# Designing a minibinder for an Acidobacteriota cytoplasmic protein

Our target is a cytoplasmic protein from Acidobacteriota.

Target sequence: MIRNADTAKHVSDLMHDIFRRIDESTQLVKKTCSAEEFAAYNKAIGRVLGAVVMDVMEPLYDQNPTLKPDNWD

Starting binder, our first template: MVELEEIAKFIVKAFKKVPSKESAKNVVLEYLKYRIPALSGEMLDEIEKLLDKNWDEVYELVMKEDNKTAEAIAKYLKEKLQ

Computed backbone of the complex, before any changes:
């Protein structure tokens, strides 16, 4: 995975920001779209959020333990 | 080999990473697939059904954030899967 510590930190910061923004989009769809549209979006975007955490952030922190957020474990 | 307590620990861990109640359920399911590759598709389907029907109760257990949260979730799953 990423071995450059400065790059790993940038990617970590980016992943947290992406997660937050995607979660905001889920809230927007809930507030402004039909229940059917929200259910479909929420299921699909949940897979995306899960992939961000599992496929990017977890391996990143395994390689760069000092970047791990305080409440991560 | 998959134990309900291990599943419950990962449910708690996955939930702490998610900022909203609605998103947490689906992230939990993806987290379980990743962290427990031996988890059978049938068991995962049963967990999904339980979470779909009981998400409010599971969410409340996680929000207590005490030493017994994973144990309470494991007990809850055991009761519902019987």
């Amino acid at each position: 995975m990423i071995r450059n510590a400065d790059t790993a930190k940038h990617v970590s910061d980016l992943m947290h920001d992406i997660f937050r923004r995607i979660d905001e989009s889920t809230q927007l769809v809930k507030k402004t779209c039909s229940a059917e549209e929200f259910a479909a979006y929420n299921k699909a975007i949940g897979r995306v959020l899960g992939a961000v955490v599992m496929d990017v952030m977890e391996p990143l922190y395994d390689q760069n333990p000092t970047l791990k957020p305080d409440n991560w474990d | 080999m998959v134990e309900l307590e291990e599943i419950a620990k990962f449910i708690v861990k996955a939930f702490k990473k998610v900022p909203s109640k609605e998103s947490a359920k689906n992230v939990v399911l993806e987290y379980l697939k990743y962290r427990i590759p031996a988890l059978s598709g049938e068991m995962l389907d049963e967990i999904e059904k339980l979470l779909d029907k009981n998400w409010d109760e599971v969410y409340e257990l996680v929000m207590k954030e005490d030493n017994k949260t994973a144990e309470a979730i494991a007990k809850y799953l055991k009761e519902k899967l019987q």

Every structure and every effect on binding that follows comes from computation, not experiment.

## Round 1

We begin with two binder substitutions, p.Pro19Val and p.Tyr31Leu. Pro19, in a loop, rests against the target's Phe19 and Asp23, while Tyr31, in helix 2, leans on the target's Met54.

The pair comes out about level in the prediction, so the template stays. The variant cannot be placed reliably, which leaves its contacts unknown.

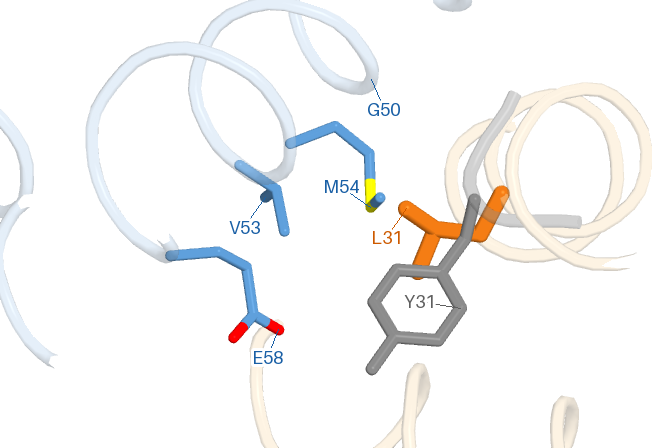
Here is p.Tyr31Leu near the target's Val53, Met54 and Glu58, with the old side chain gray, the new one orange and target residues blue. Here and below, any dashes link polar atoms that lie close in one sampled model; a bond that most other predictions lack is treated as absent in the text.

## Round 2

Next come p.Lys17Glu and p.Asn26Asp. Lys17, in helix 1, touches the target's Val53 and Trp72, hydrogen-bonds to the Trp72 backbone and forms a salt bridge with Glu58. Asn26, in helix 2, lies against the target's Gly46 and hydrogen-bonds to its Asn42 backbone.

This design falls behind in the prediction, with no dependable binding geometry. Glu17 may repel the target's Glu58, and Asp26 lacks a side-chain hydrogen-bond donor.

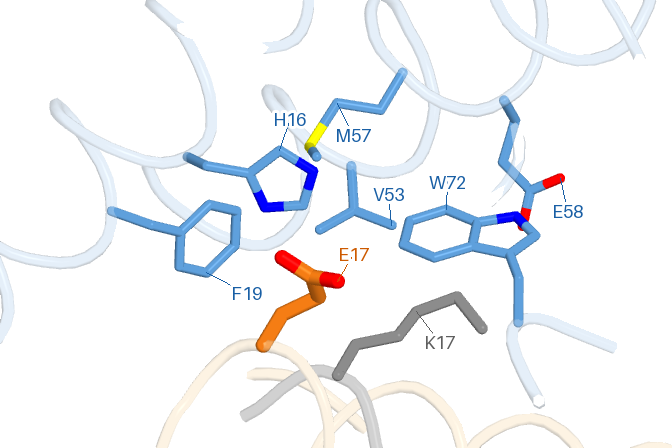
We see p.Lys17Glu near the target's Val53, Glu58 and Trp72.

## Round 3

Now p.Lys17Asp replaces the same lysine, alongside p.Glu22Tyr. The binder's loop residue Glu22 pairs with the target's Lys30, touches Phe38 and bonds through its backbone to Asn42.

The prediction puts this variant behind, and its placement is uncertain. Each substitution removes a favorable charge pair, so either could be responsible.

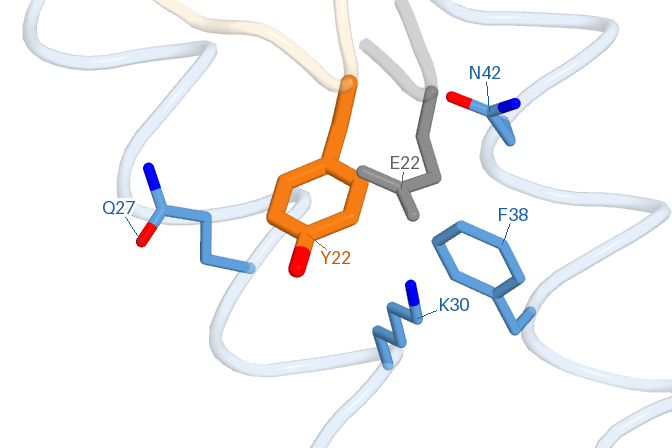
This is p.Glu22Tyr beside the target's Lys30, Phe38 and Asn42.

## Round 4

We turn to p.Lys17Arg and p.Tyr34Arg. Lys17 pairs with the target's Glu58, and Tyr34, in helix 2, rests on the target's Met54.

The design comes out far ahead in the prediction and becomes the template. Arg17 bridges to both Glu58 and Asp73 on the target, keeping its contact and backbone bond with Trp72. Arg34 still lies against Met54 and adds a salt bridge to Asp55. Arginine's long reach and broad charged tip probably suit this acidic patch, though we cannot divide the credit.

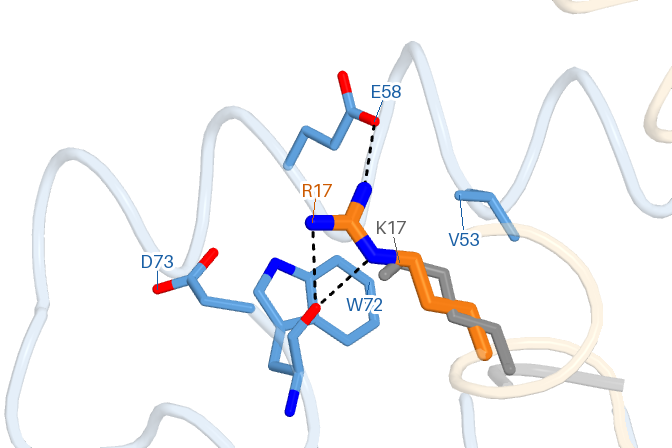
The view shows p.Lys17Arg with the target's Glu58, Trp72 and Asp73.

## Round 5

With p.Arg17Ile and p.Arg34Ile, we replace the residues that pair with the target's Glu58, Asp73 and Asp55.

The variant lands far behind in the prediction and has no trustworthy placement. Isoleucine cannot form salt bridges, which is a likely explanation.

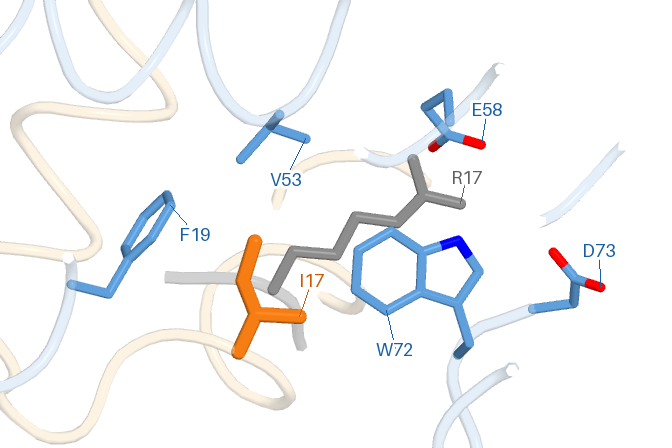
Here p.Arg17Ile appears near the target's Glu58, Trp72 and Asp73.

## Round 6

Consider p.Arg17Lys with p.Ser23Gly. Arg17 links the target's Glu58 and Asp73, while Ser23, in helix 2, only grazes its Leu49.

In the prediction, this pair comes out far behind, its geometry unresolved. Lysine keeps the charge but may not span both acids, and glycine may loosen the helix.

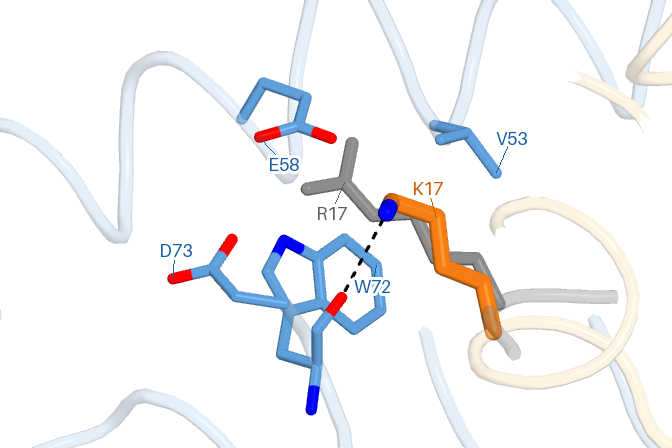
We see p.Arg17Lys beside the target's Glu58, Trp72 and Asp73.

## Round 7

Now we take p.Arg17Ala and p.Arg34Asn. Besides their salt bridges, these arginines touch the target's Trp72 and Met54, respectively.

The result is far behind in the prediction. We have no reliable complex to inspect, but short, neutral side chains probably serve the acidic patch poorly.

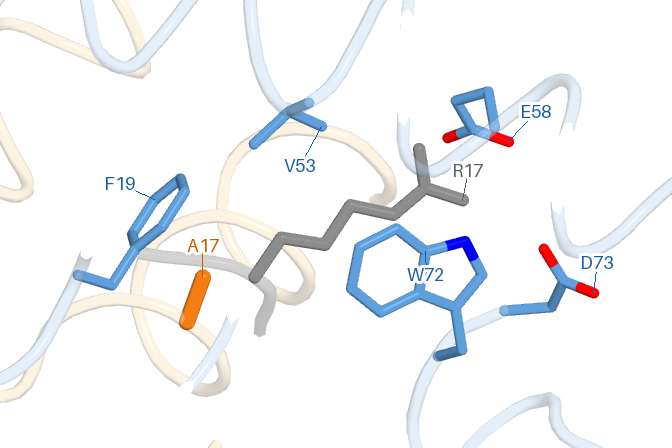
This is p.Arg17Ala near the target's Val53, Glu58 and Trp72.

## Round 8

The substitutions are p.Arg17Tyr and p.Glu22Arg. Arg17 pairs with the target's Glu58 and Asp73, and Glu22 with its Lys30.

The prediction leaves this design far behind, with its position in doubt. Tyr17 gives up the charge, and Arg22 may repel the target's Lys30.

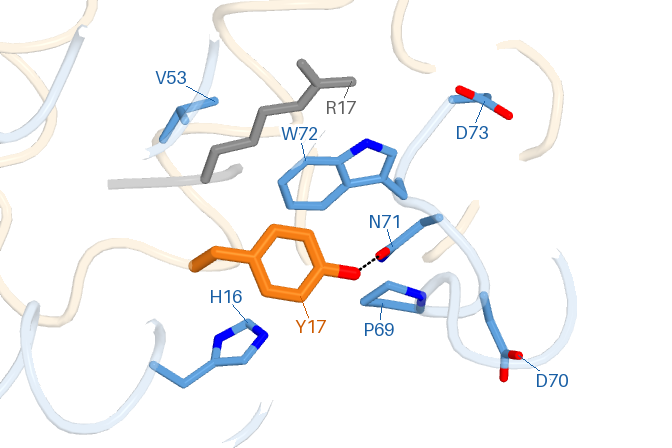
Here is p.Arg17Tyr near the target's Asn71, Trp72 and Asp73.

## Round 9

A lone substitution, p.Arg17His, alters the binder's link to the target's Glu58, Trp72 and Asp73.

It comes out behind in the prediction. His17 touches the target's Asn71 and Trp72 and bonds to the Asn71 backbone, but forms no salt bridge. The binder's Lys13 takes over the pairing with Glu58 and Asp73, while its Arg35 loses Glu58. That rearrangement suggests the site favors a positive charge, and that Lys13 compensates only partly.

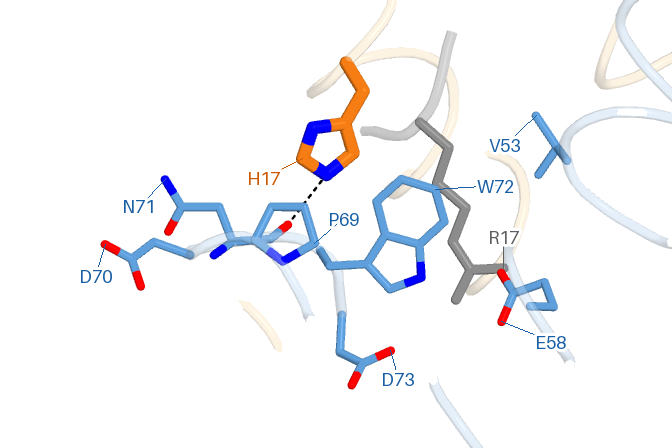
The view shows p.Arg17His with the target's Glu58, Asn71, Trp72 and Asp73.

## Round 10

Next is p.Ser23Leu, where the template's serine just brushes the target's Leu49.

This one comes out ahead in the prediction, giving us a new template. Leu23 nestles among the target's Phe19, Ile22, Asp23, Thr26 and Leu49. Nearby, the binder's Val18 gains contact with Leu49, Ser20 with Phe19, and Glu22 a hydrogen bond to Gln27. Leucine seems to fill a largely hydrophobic hollow that serine left open.

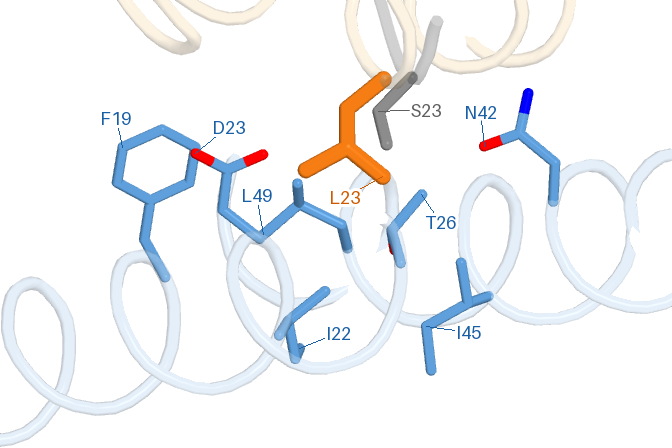
We see p.Ser23Leu among the target's Phe19, Ile22, Thr26 and Leu49.

## Round 11

Now p.Glu22Tyr appears alone. Glu22 engages the target's Gln27, Lys30, Phe38 and Asn42.

The tyrosine variant finishes behind in the prediction. Its ring lies against Lys30 and Phe38, and the backbone bond to Asn42 survives, but the salt bridge and the Gln27 hydrogen bond vanish. Aromatic contact apparently cannot replace them.

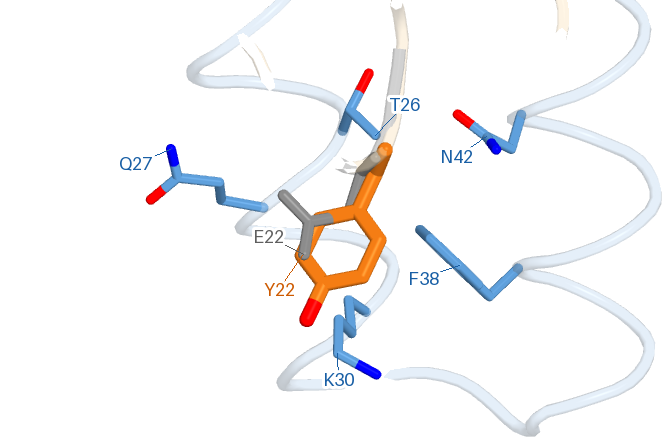
This is p.Glu22Tyr beside the target's Gln27, Lys30 and Phe38.

## Round 12

We pair p.Ser20Ala with p.Tyr31Phe. Ser20, in the loop, touches the target's Phe19 and hydrogen-bonds to Asp23. Tyr31 meets the target's Met54 and hydrogen-bonds to Glu58.

Together they come out behind in the prediction. Ala20 still touches Phe19, and Phe31 contacts Val53 and Met54, but both hydrogen bonds are gone. So is the bond from the binder's Lys16 to the target's Asp73 backbone. Either missing hydroxyl could matter.

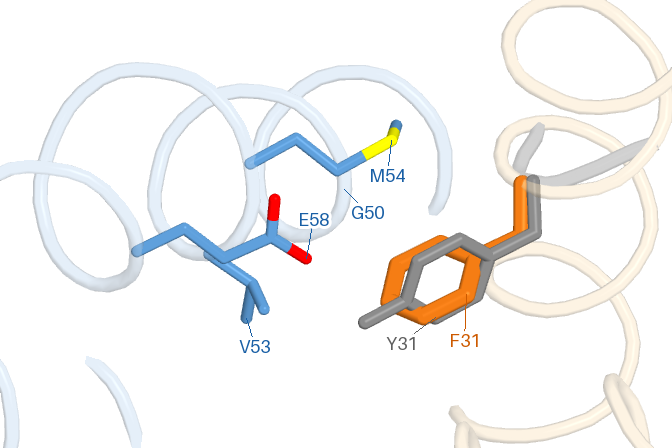
Here p.Tyr31Phe appears with the target's Val53, Met54 and Glu58.

## Round 13

Next, p.Glu3Thr and p.Ile36Leu change two binder loop residues that have no lasting contact with the target.

The pair comes out ahead in the prediction and is carried into the template. Neither new residue holds a contact either, so the interface does not explain the gain.

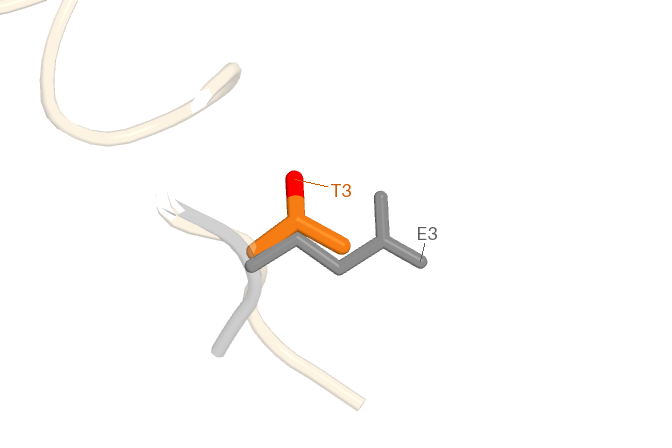
The view shows p.Glu3Thr, with no target residue close enough to draw.

## Round 14

Consider p.Val12Ala and p.Glu22Ser. Val12, in helix 1, makes no steady target contact. Glu22 engages the target's Gln27, Lys30, Phe38 and Asn42, while sitting near the like-charged Asp23.

The prediction places this design far behind. Ser22 hydrogen-bonds to Asp23 and Gln27 but loses the other partners, and the binder's Lys16, Val18 and Ser20 also shed contacts. The lost salt bridge may contribute, as may poorer internal packing around Ala12, which remains off the interface.

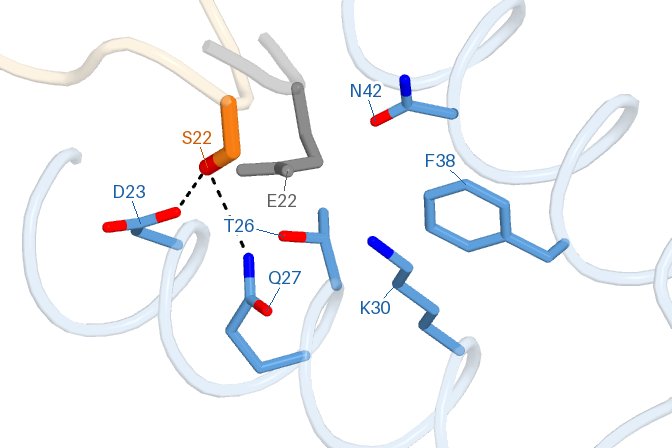
We see p.Glu22Ser near the target's Asp23, Gln27 and Lys30.

## Round 15

Now come p.Asn26Val and p.Asp66Gly. Asn26 bonds to the target's Asn42 backbone, while Asp66, in a binder loop, has no stable target contact.

The variant comes out behind in the prediction. Val26 touches the target's Asn42 and Gly46 without that bond, and Gly66 gains no partner. The binder's Val18 loses Leu49, and Pro19 and Ser20 lose Phe19, hinting that the loop sits less snugly.

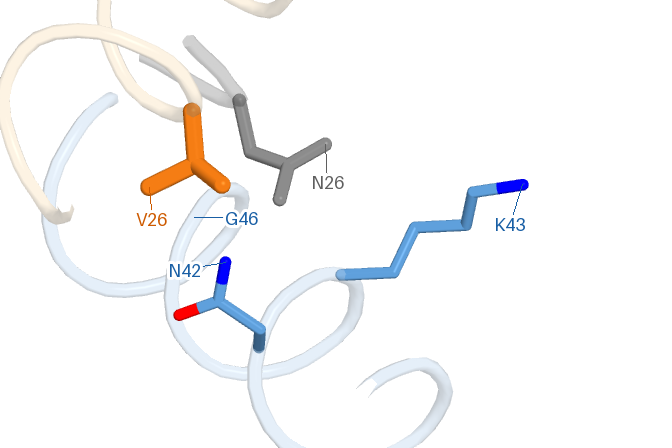
This is p.Asn26Val beside the target's Asn42, Lys43 and Gly46.

## Round 16

We take p.Asn26Val by itself, again replacing the hydrogen-bond partner of the target's Asn42 backbone.

Alone, it falls far behind in the prediction. Val26 rests against Asn42 and Gly46, while the binder's Val18 and Ser20 again lose Leu49 and Phe19. The asparagine's bond probably helps seat this region. The contacts do not explain why the drop was smaller with Gly66.

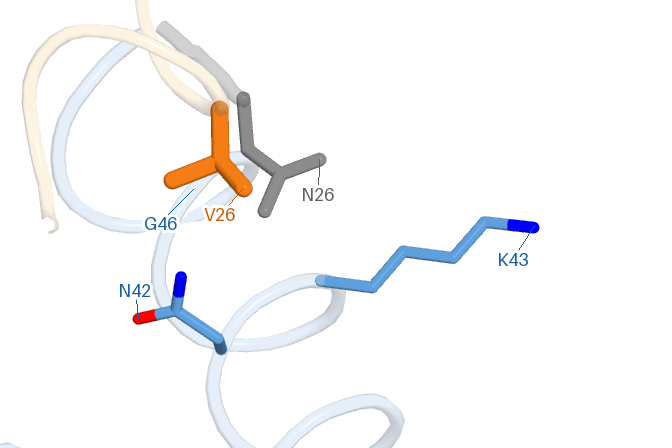
Here is p.Asn26Val alone, near the target's Asn42, Lys43 and Gly46.

## Round 17

We combine p.Glu22Ser and p.Asn26Val. Both original residues bond to the target's Asn42, and Glu22 also engages Gln27, Lys30 and Phe38.

This combination comes out behind in the prediction. Ser22 bonds only to the target's Asp23, and Val26 touches Asn42 and Gly46. The binder's Pro19, Glu30 and Tyr31 gain contacts, while Lys16, Val18 and Ser20 lose some. Those gains might explain why the drop is milder than with Val26 alone.

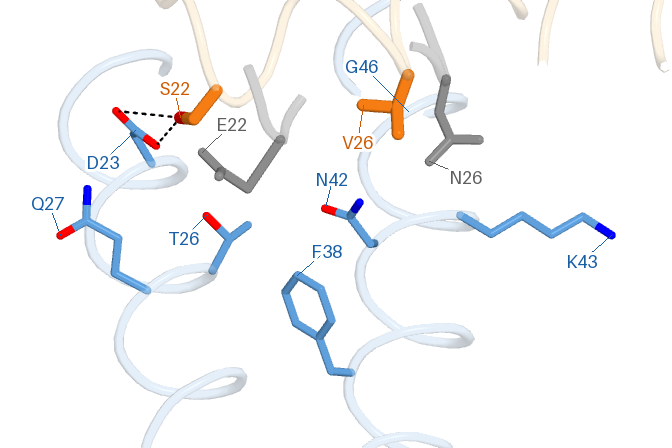
The view shows p.Glu22Ser and p.Asn26Val near the target's Asp23, Gln27, Asn42 and Gly46.

## What the predictions favor

Our best design is the template from round 13, carrying p.Glu3Thr, p.Lys17Arg, p.Ser23Leu, p.Tyr34Arg and p.Ile36Leu. It comes out far ahead of the start in the prediction, with a confidently modelled interface.

Final sequence: MVTLEEIAKFIVKAFKRVPSKELAKNVVLEYLKRRLPALSGEMLDEIEKLLDKNWDEVYELVMKEDNKTAEAIAKYLKEKLQ

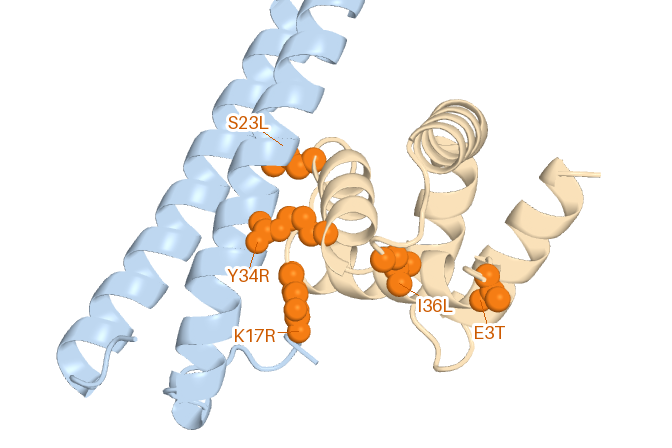
The final complex shows the target in pale blue, the binder in pale orange and the changed side chains as orange spheres.

The predictions favor positive charge facing the target's Asp55, Glu58 and Asp73, supplied by the binder's Arg17, Arg34 and Arg35. They favor a hydrophobic side chain such as leucine at binder position 23, filling the hollow by the target's Phe19, Ile22 and Leu49.

Around these, they favor specific polar partners: the binder's Glu22 for the target's Lys30 and Gln27, and Asn26 for its Asn42 backbone. The hydroxyls of the binder's Ser20 and Tyr31 look worth keeping, though they were only removed together.

What to avoid, on these predictions, is an acidic or neutral residue at binder position 17, or trading the polar bonds at 22 and 26 for nonpolar contact.